Interviewer: The target is the molybdopterin synthase sulfur carrier subunit from an unclassified Spirochaetota bacterium: MKITIKTFASLRDAAGFDEKEIIVPEGITIDEVVRRLSVSFEGLAARKGSLLYAVNEEYARPDTVLAEGDILAMFPPVSGG

The starting antibody Fv, numbered sequentially along each chain, is: VH: QVQLVQSGAEVKKPGSSVKVSCKASGGSFNKIIISWVRQAPGQGLEWMGSITLKKGTANYAQKFQGRVTITADESTSTAYMELSSLRSEDTAVYYCARRRDFRFSHWGQGTLVTVSS VL: DIQMTQSPSSVSASVGDRVTITCRASQGVYALLNWYQQKPGKAPKLLIYAADVLYSGVPSRFSGSGSGTDFTLTISSLQPEDFATYYCQQGWKGVTFGQGTKVEIK

Predicted structure:
Amino acid sequence: MKITIKTFASLRDAAGFDEKEIIVPEGITIDEVVRRLSVSFEGLAARKGSLLYAVNEEYARPDTVLAEGDILAMFPPVSGG
Amino acid sequence: QVQLVQSGAEVKKPGSSVKVSCKASGGSFNKIIISWVRQAPGQGLEWMGSITLKKGTANYAQKFQGRVTITADESTSTAYMELSSLRSEDTAVYYCARRRDFRFSHWGQGTLVTVSS
Amino acid sequence: DIQMTQSPSSVSASVGDRVTITCRASQGVYALLNWYQQKPGKAPKLLIYAADVLYSGVPSRFSGSGSGTDFTLTISSLQPEDFATYYCQQGWKGVTFGQGTKVEIK
């Protein structure tokens, strides 16, 4: 199935891309997509345990199952207090 | 060039419902999210909810949960917002807007809904 | 819900003045903070997205700054066409607008 990955904030520079379409197996989770992307993108590998996600502009947990045509947005950790 | 065209103004009595349409045209809409935002006279902007046209999944602002129903017809590229149990304080201009990358760059012309007895 | 507190509620200013509007989120929203201009009887118009990026066709006298919870819109030299109401909007969790800031002449 085809999904779109978008990176936001400082993650764009760290990942080395803003937007990318990828082909993945049906039933894949966000965690597994990030694991696969981390093989090719070192900036993601260094950050993957702390990233935040949205699917189709709604906040999503790492175990969320993706569907055909989904847009996965990825963000660096929120700077807290 | 994306355009959003809304249905015309409506006058409603308290306790009734209104259904406003928003037709998207002028582009490809496979990944379109349509949001509904209202504005009472002299007041600020208030988000009501959104729908993904392709998936038909809607989400709602907590304030409107239970009174608003947002639907879509992908075949006609049209979103609908229905607000039930209308009160005078629901008098407002209702906008649809395309949500993309967490922002609203394209807005419909607005639909005035007047609720009066 | 994430509350967006915008200030001031109005400002009276002259052409050429520097105008600063602030927006505070009740919790962090990254840079998913947008600014809109609205004139009477018109739909809002996107000015700034991602906290500090000018939308296409927006004059460079508009600028945005901030991240997390505290954000600012600045108009460096106010022009006659800039008298309008301005709104901030967070897009991280749901959508919330600030209450608006009316910029008036004089």

Designer: All structures and outcomes here are a model's predictions, plausible but not verified by measurement.

Interviewer: Does the first trial, VH Lys55Arg/Asp101Gln with VL Lys93Ala, favour binding or disfavour it?

Designer: It is predicted to disfavour it. In the parent sequence, VH Lys55 and Asp101 form salt bridges with target Asp70 and Lys6, while VL Lys93 rests against target Tyr59. Glutamine removes a charge and alanine most of a side chain, which may both matter, but the variant has no reliable placement.

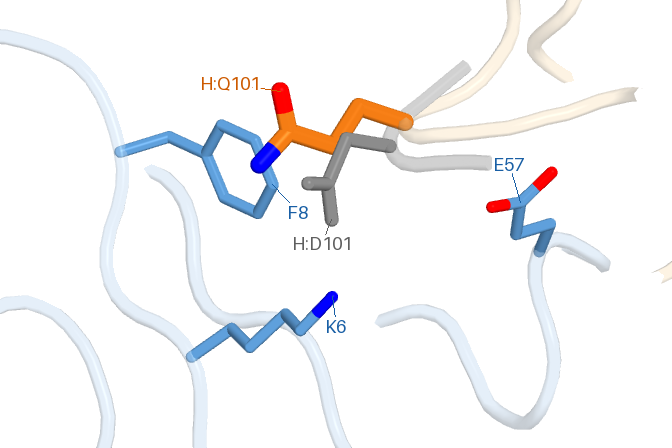
VH Asp101Gln near target Lys6, Phe8 and Glu57, with the old side chain gray, the new one orange and target residues blue. In every panel, a dashed line is a polar contact in that particular model; a bond that most other predictions lack is treated as absent in the text.

Interviewer: How does VH Lys31Thr/Arg99Lys/Phe102Asp compare with the parent sequence in affinity?

Designer: It falls short in the prediction, with no clear pose. VH Lys31 and Arg99 normally pair with target Glu21 and Glu57, and VH Phe102 lies against target Phe8, Ala54, Glu57, Ala73 and Phe75. Putting an acid into that largely nonpolar patch is my main suspect.

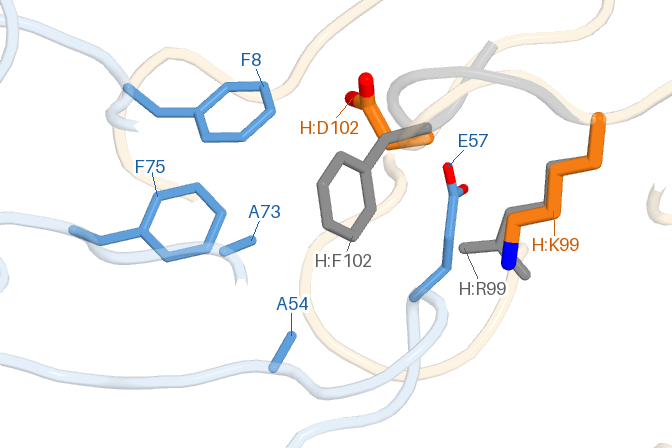
VH Phe102Asp/Arg99Lys, laid onto the parent sequence's pose, with target Phe8, Glu57 and Phe75.

Interviewer: How does VH Arg99Lys/Arg100His look for binding?

Designer: Unremarkable, with predicted binding about unchanged. VH Lys99 moves the salt bridge from target Glu57 to Glu58 and hydrogen-bonds to the Glu57 backbone. VH His100 removes a like-charge pairing with target Lys6 but only grazes the target. Neither mutation is kept.

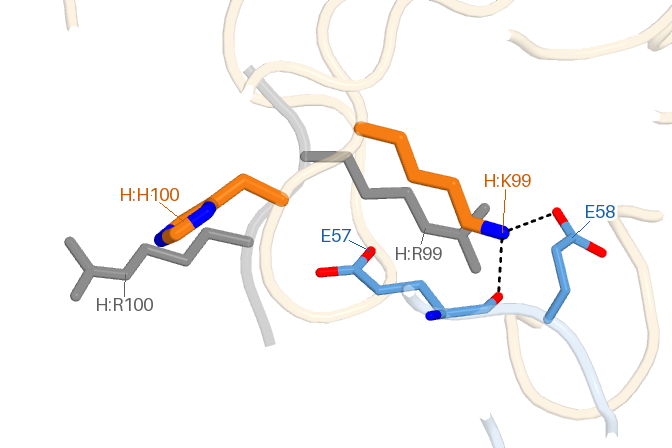
VH Arg99Lys/Arg100His beside target Glu57 and Glu58.

Interviewer: Does VH Thr52Val/Arg100His with VL Tyr30Ile make the binder stickier?

Designer: Yes, much stickier in the model, and this becomes the parent sequence. VH Val52 packs against target Asn56, which threonine only brushed, and VH His100 again relieves the charge conflict. VL Ile30 keeps target Phe75 but gives up tyrosine's contacts with target Leu52, Val78 and the Pro76 backbone. VH Lys55 gains a hydrogen bond to the target Glu68 backbone. No single mutation can take the credit.

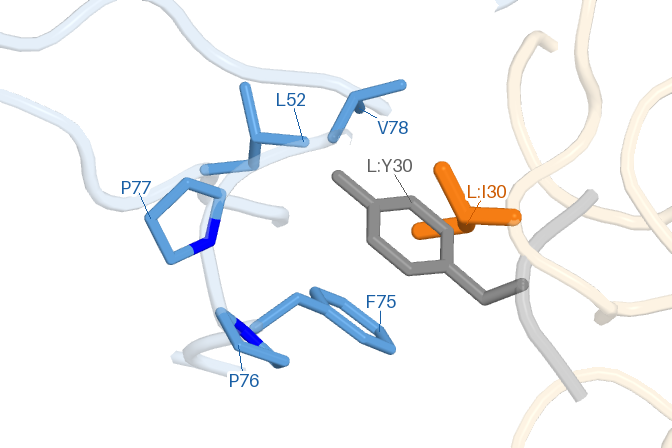
VL Tyr30Ile among target Leu52, Phe75, Pro76 and Val78.

Interviewer: Does VH Phe102Leu with VL Leu32Thr help or hinder binding?

Designer: It is predicted to hinder it greatly, leaving no dependable pose. Both original residues touch target Phe75. Leucine lacks the broad ring and threonine is small and polar, so together they probably cover this hydrophobic surface poorly.

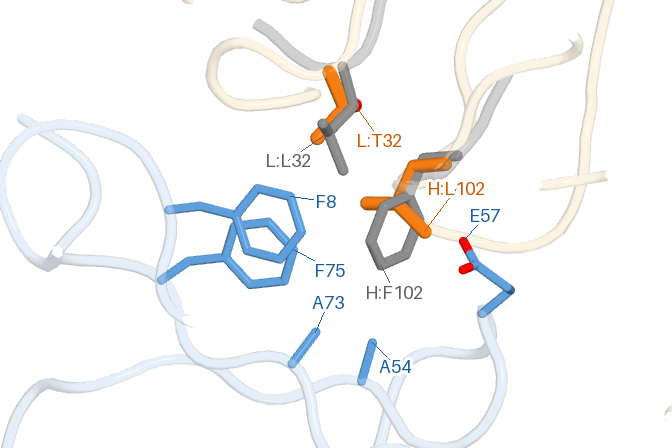
VH Phe102Leu and VL Leu32Thr with target Phe8, Ala73 and Phe75.

Interviewer: Where does VH Lys55Arg/Asp101Gly with VL Gly91Lys stand against the parent sequence?

Designer: Far below it in predicted affinity. VL Lys91 gains a salt bridge to target Glu58 and a hydrogen bond to the Glu57 backbone. However, VH Gly101 loses target Lys6 and Phe8, and VH Arg55 keeps target Asp70 but loses Glu68 and Gly69. VH Lys31 also loses its salt bridges to target Glu19 and Glu21. The gains apparently cannot cover the losses.

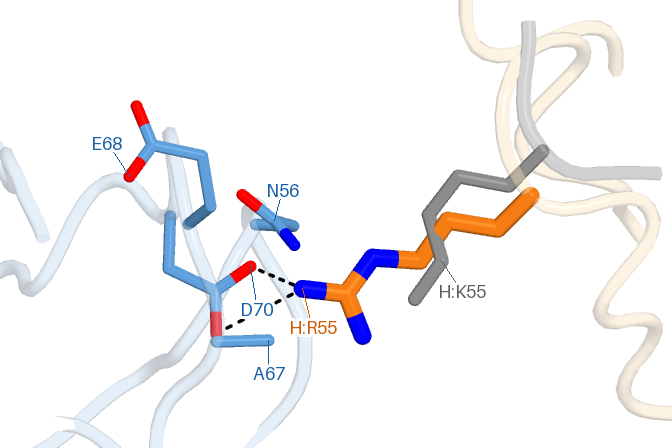
VH Lys55Arg, with the old binder laid onto the new pose, near target Glu68 and Asp70.

Interviewer: What is the outlook for VH Ile33Gln/Phe102Trp?

Designer: Poor; modelled binding deteriorates sharply. VH Gln33 trades packing against target Asn56 and Glu57 for a hydrogen bond to the Asn56 backbone. VH Trp102 adds a hydrogen bond to the target Glu57 backbone but loses Ala54, and VH Lys31 loses its contacts. Perhaps the larger ring disturbs the fit.

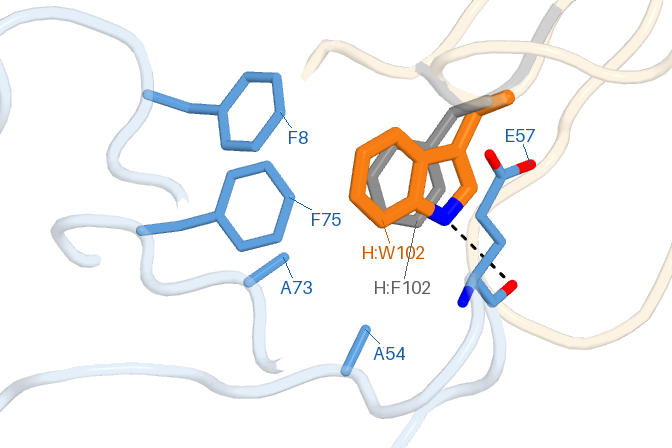
VH Phe102Trp among target Phe8, Ala54, Glu57, Ala73 and Phe75.

Interviewer: Is VH Arg99Tyr with VL Leu32Thr/Lys93Phe any stickier?

Designer: No, it is predicted to be far less sticky, and its placement is uncertain. VH Arg99 forms salt bridges with target Glu57 and Glu58, which tyrosine cannot do. The VL mutations also alter the side chains lying against target Phe75 and Tyr59, so the cause is unresolved.

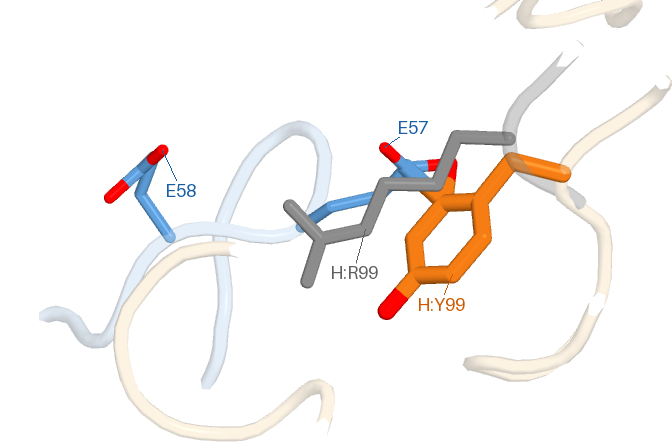
VH Arg99Tyr beside target Glu57 and Glu58.

Interviewer: Does VH Arg99Lys with VL Gly91Ser favour binding?

Designer: It does in the prediction, and both mutations carry forward. VH Lys99 keeps the packing and backbone hydrogen bond at target Glu57 but loses arginine's salt bridges. VL Ser91, like glycine, hardly reaches target Glu57. These contacts do not explain the gain.

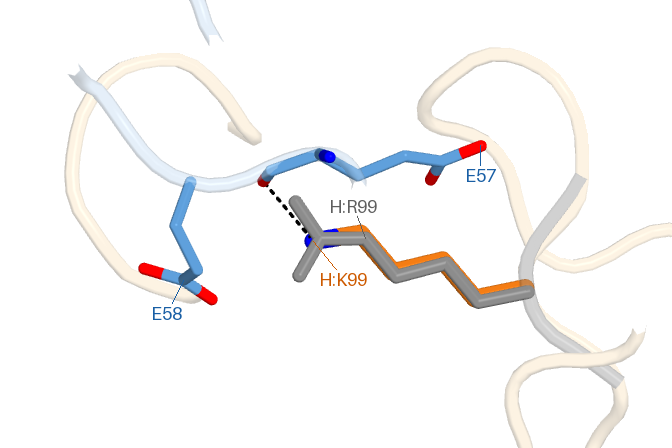
VH Arg99Lys beside target Glu57 and Glu58.

Interviewer: How does VH Val52Gln/Phe102Met compare with the parent sequence?

Designer: Its expected affinity falls far short, and no convincing pose emerges. Glutamine replaces the compact valine against target Asn56. Methionine is hydrophobic, but its flexible chain may substitute poorly for a flat ring against target Phe8 and Phe75.

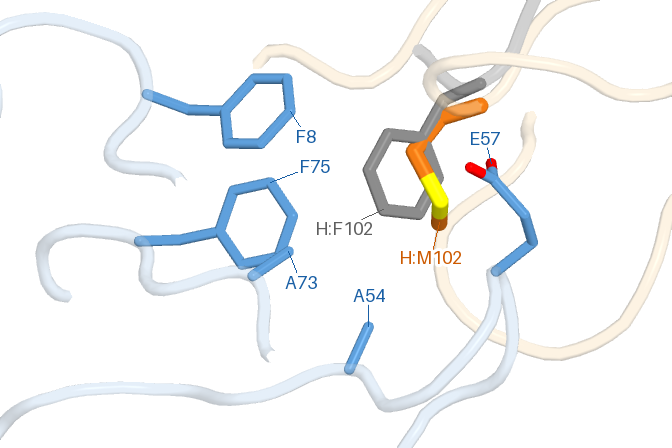
VH Phe102Met with target Phe8, Ala73 and Phe75.

Interviewer: How does VH Lys31Asn/Ile32Leu with VL Gly94Arg look?

Designer: Promising: predicted binding improves, making this the parent sequence. VH Asn31 exchanges salt bridges to target Glu19 and Glu21 for a hydrogen bond to Asn56, still touching Ile71. VL Arg94 uses its backbone to hydrogen-bond to target Glu58, which glycine only skimmed. VH position 32 has no steady contact either way. The new bonds may outweigh the losses, which include VH Val52 packing on target Asn56 and VH Asn59 on target Glu58.

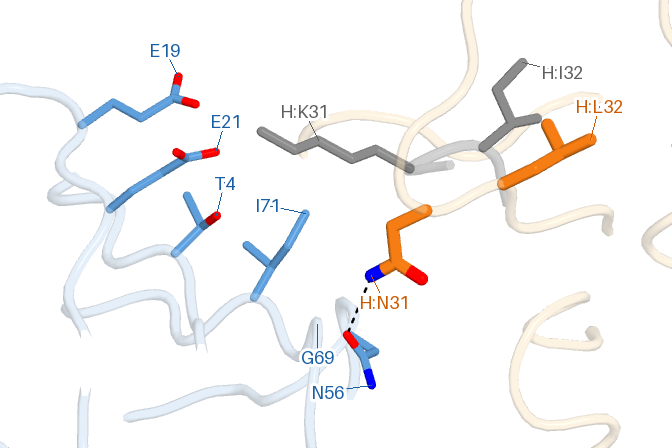
VH Lys31Asn/Ile32Leu near target Glu19, Glu21, Asn56 and Ile71.

Interviewer: Does VH Asn31Thr/Lys99Pro make it stickier?

Designer: No, much less sticky in the model. VH Thr31 loses the hydrogen bond to target Asn56 and scarcely touches Ile71. VH Pro99, with no hydrogen-bond donor, loses the bond to the target Glu57 backbone and most of the packing. Both losses probably count.

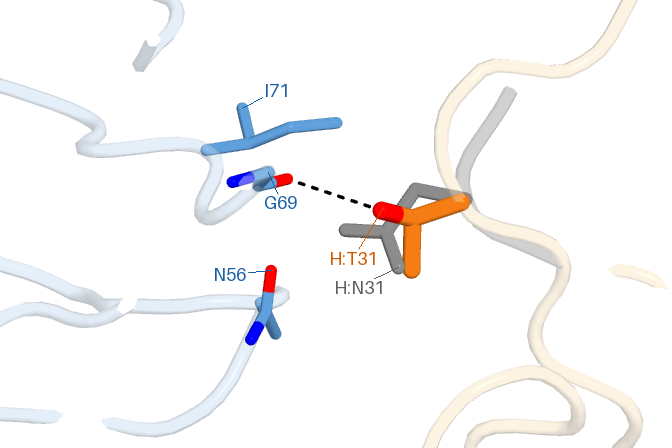
VH Asn31Thr near target Asn56, Gly69 and Ile71.

Interviewer: Is VH Asn31Gln/Lys99Tyr/Phe102Val favourable or unfavourable?

Designer: Strongly unfavourable by prediction, without a settled pose. The mutations alter the residues that hydrogen-bond to target Asn56 and Glu57, and valine is probably too small to span the patch around target Phe8 and Phe75.

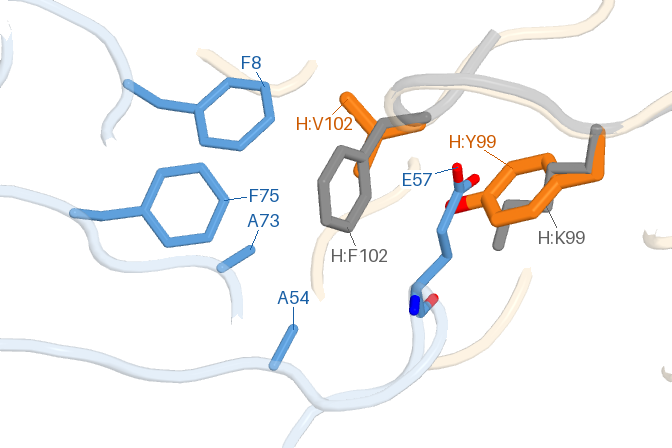
VH Phe102Val/Lys99Tyr, laid onto the parent sequence's pose, with target Phe8, Glu57 and Phe75.

Interviewer: How does VL Leu32Lys/Lys93Arg measure up to the parent sequence?

Designer: It trails far behind in computed affinity. The new residues still touch target Phe75 and Tyr59 respectively, but VH Phe102 loses target Phe8 and Ala73. A charge beside the hydrophobic patch may unsettle the neighbouring packing.

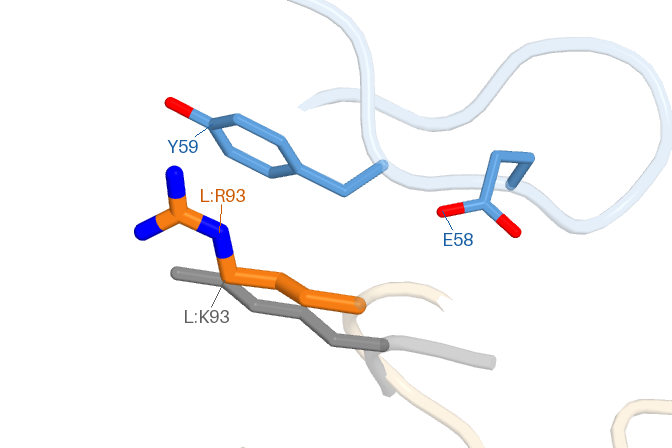
VL Lys93Arg beside target Glu58 and Tyr59.

Interviewer: What are the prospects for VH Lys99Arg with VL Ser91Val/Arg94Ser?

Designer: Poor; predicted binding weakens. VH Arg99 regains a salt bridge to target Glu57, and VL Val91 remains at the fringe of that residue. VL Ser94 loses the backbone hydrogen bond to target Glu58, which suggests that the side chain influences how this loop sits.

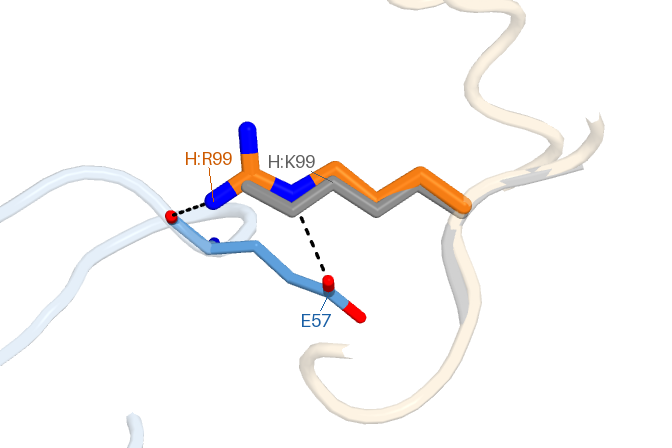
VH Lys99Arg beside target Glu57.

Interviewer: Is VH Ile33Gln/Lys99Glu with VL Trp92Ile stickier?

Designer: No, the model makes it far less sticky and cannot place it confidently. VL Trp92 spans target Leu52, Tyr59 and Phe75, a wide area for isoleucine. VH Glu99 would bring an acid towards target Glu57, and VH Gln33 replaces a nonpolar contact there. Any could contribute.

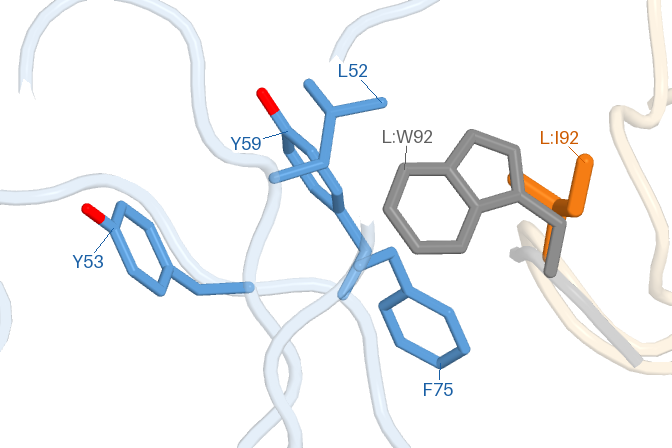
VL Trp92Ile, laid onto the parent sequence's pose, with target Leu52, Tyr59 and Phe75.

Interviewer: Does VH Asp101Pro with VL Ile30Asn/Arg94Gly favour binding or disfavour it?

Designer: It is predicted to disfavour it heavily, with no trustworthy pose. Proline cannot pair with target Lys6 and constrains the backbone that bonds to target Glu57. VL Ile30 by now touches target Leu52, Phe75 and Val78, a greasy surface unlikely to suit asparagine. Glycine may also loosen the VL loop at target Glu58.

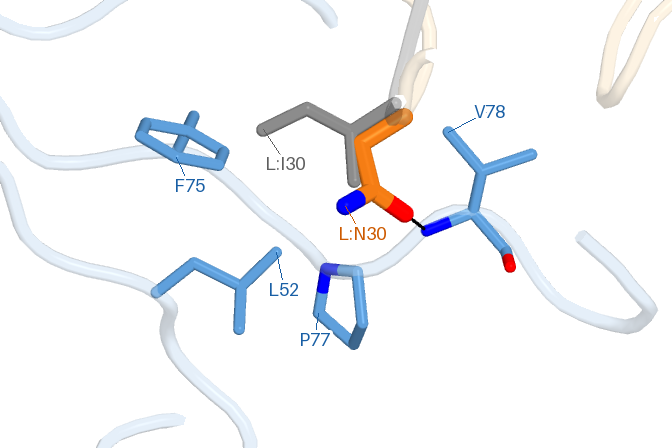
VL Ile30Asn among target Leu52, Phe75 and Val78.

Interviewer: How does VH Asn31Leu with VL Lys93Glu compare with the parent sequence?

Designer: It falls short in predicted affinity. VH Leu31 packs against target Asn56 and Ile71, but its side chain cannot hydrogen-bond. VL Glu93 largely loses lysine's contact with target Tyr59 and adds negative charge near an acidic loop, which may compound the loss.

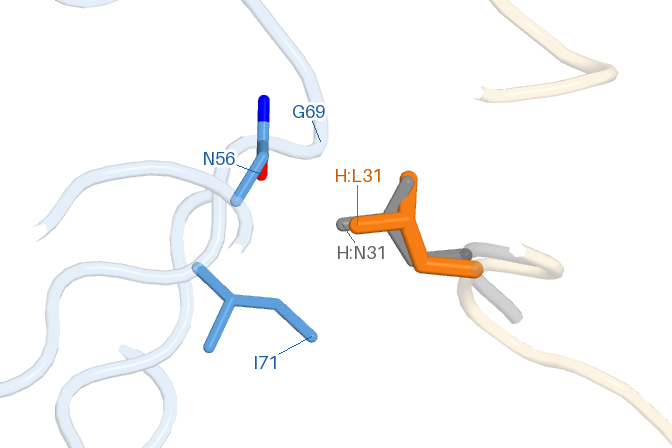
VH Asn31Leu near target Asn56, Gly69 and Ile71.

Interviewer: Which design is best overall?

Designer: The one carrying VH Lys31Asn/Ile32Leu/Thr52Val/Arg99Lys/Arg100His and VL Tyr30Ile/Gly91Ser/Gly94Arg. It is predicted to bind far better than the start, with a confidently modelled interface: VH: QVQLVQSGAEVKKPGSSVKVSCKASGGSFNNLIISWVRQAPGQGLEWMGSIVLKKGTANYAQKFQGRVTITADESTSTAYMELSSLRSEDTAVYYCARKHDFRFSHWGQGTLVTVSS VL: DIQMTQSPSSVSASVGDRVTITCRASQGVIALLNWYQQKPGKAPKLLIYAADVLYSGVPSRFSGSGSGTDFTLTISSLQPEDFATYYCQQSWKRVTFGQGTKVEIK

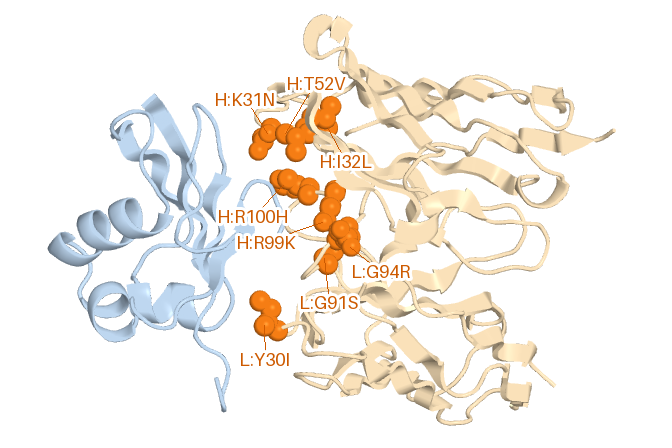
The final complex, with the target pale blue, the binder pale orange and side chains that differ from the start as orange spheres.

Interviewer: What does this target want from a binder?

Designer: The predictions favour hydrophobic cover around target Phe75: phenylalanine at VH 102, tryptophan at VL 92, and aliphatic residues at VL 30 and 32, with VL Lys93 against target Tyr59.

Along the target's Asn56 to Glu58 loop, they favour VH Ile33 for packing, and hydrogen bonds from VH Asn31, Asn59 and Lys99 and the backbones of VH 101, VH 102 and VL Arg94. VH Asp101 and Lys55 supply complementary charges for target Lys6 and Asp70.

They argue against replacing VH Phe102, putting polar residues on the hydrophobic patch, adding acids near target Glu57 and Glu58, or placing proline at VH 99 or 101. Extra salt bridges do not guarantee better predicted binding. Since every trial combines mutations, these preferences remain inferences about each position.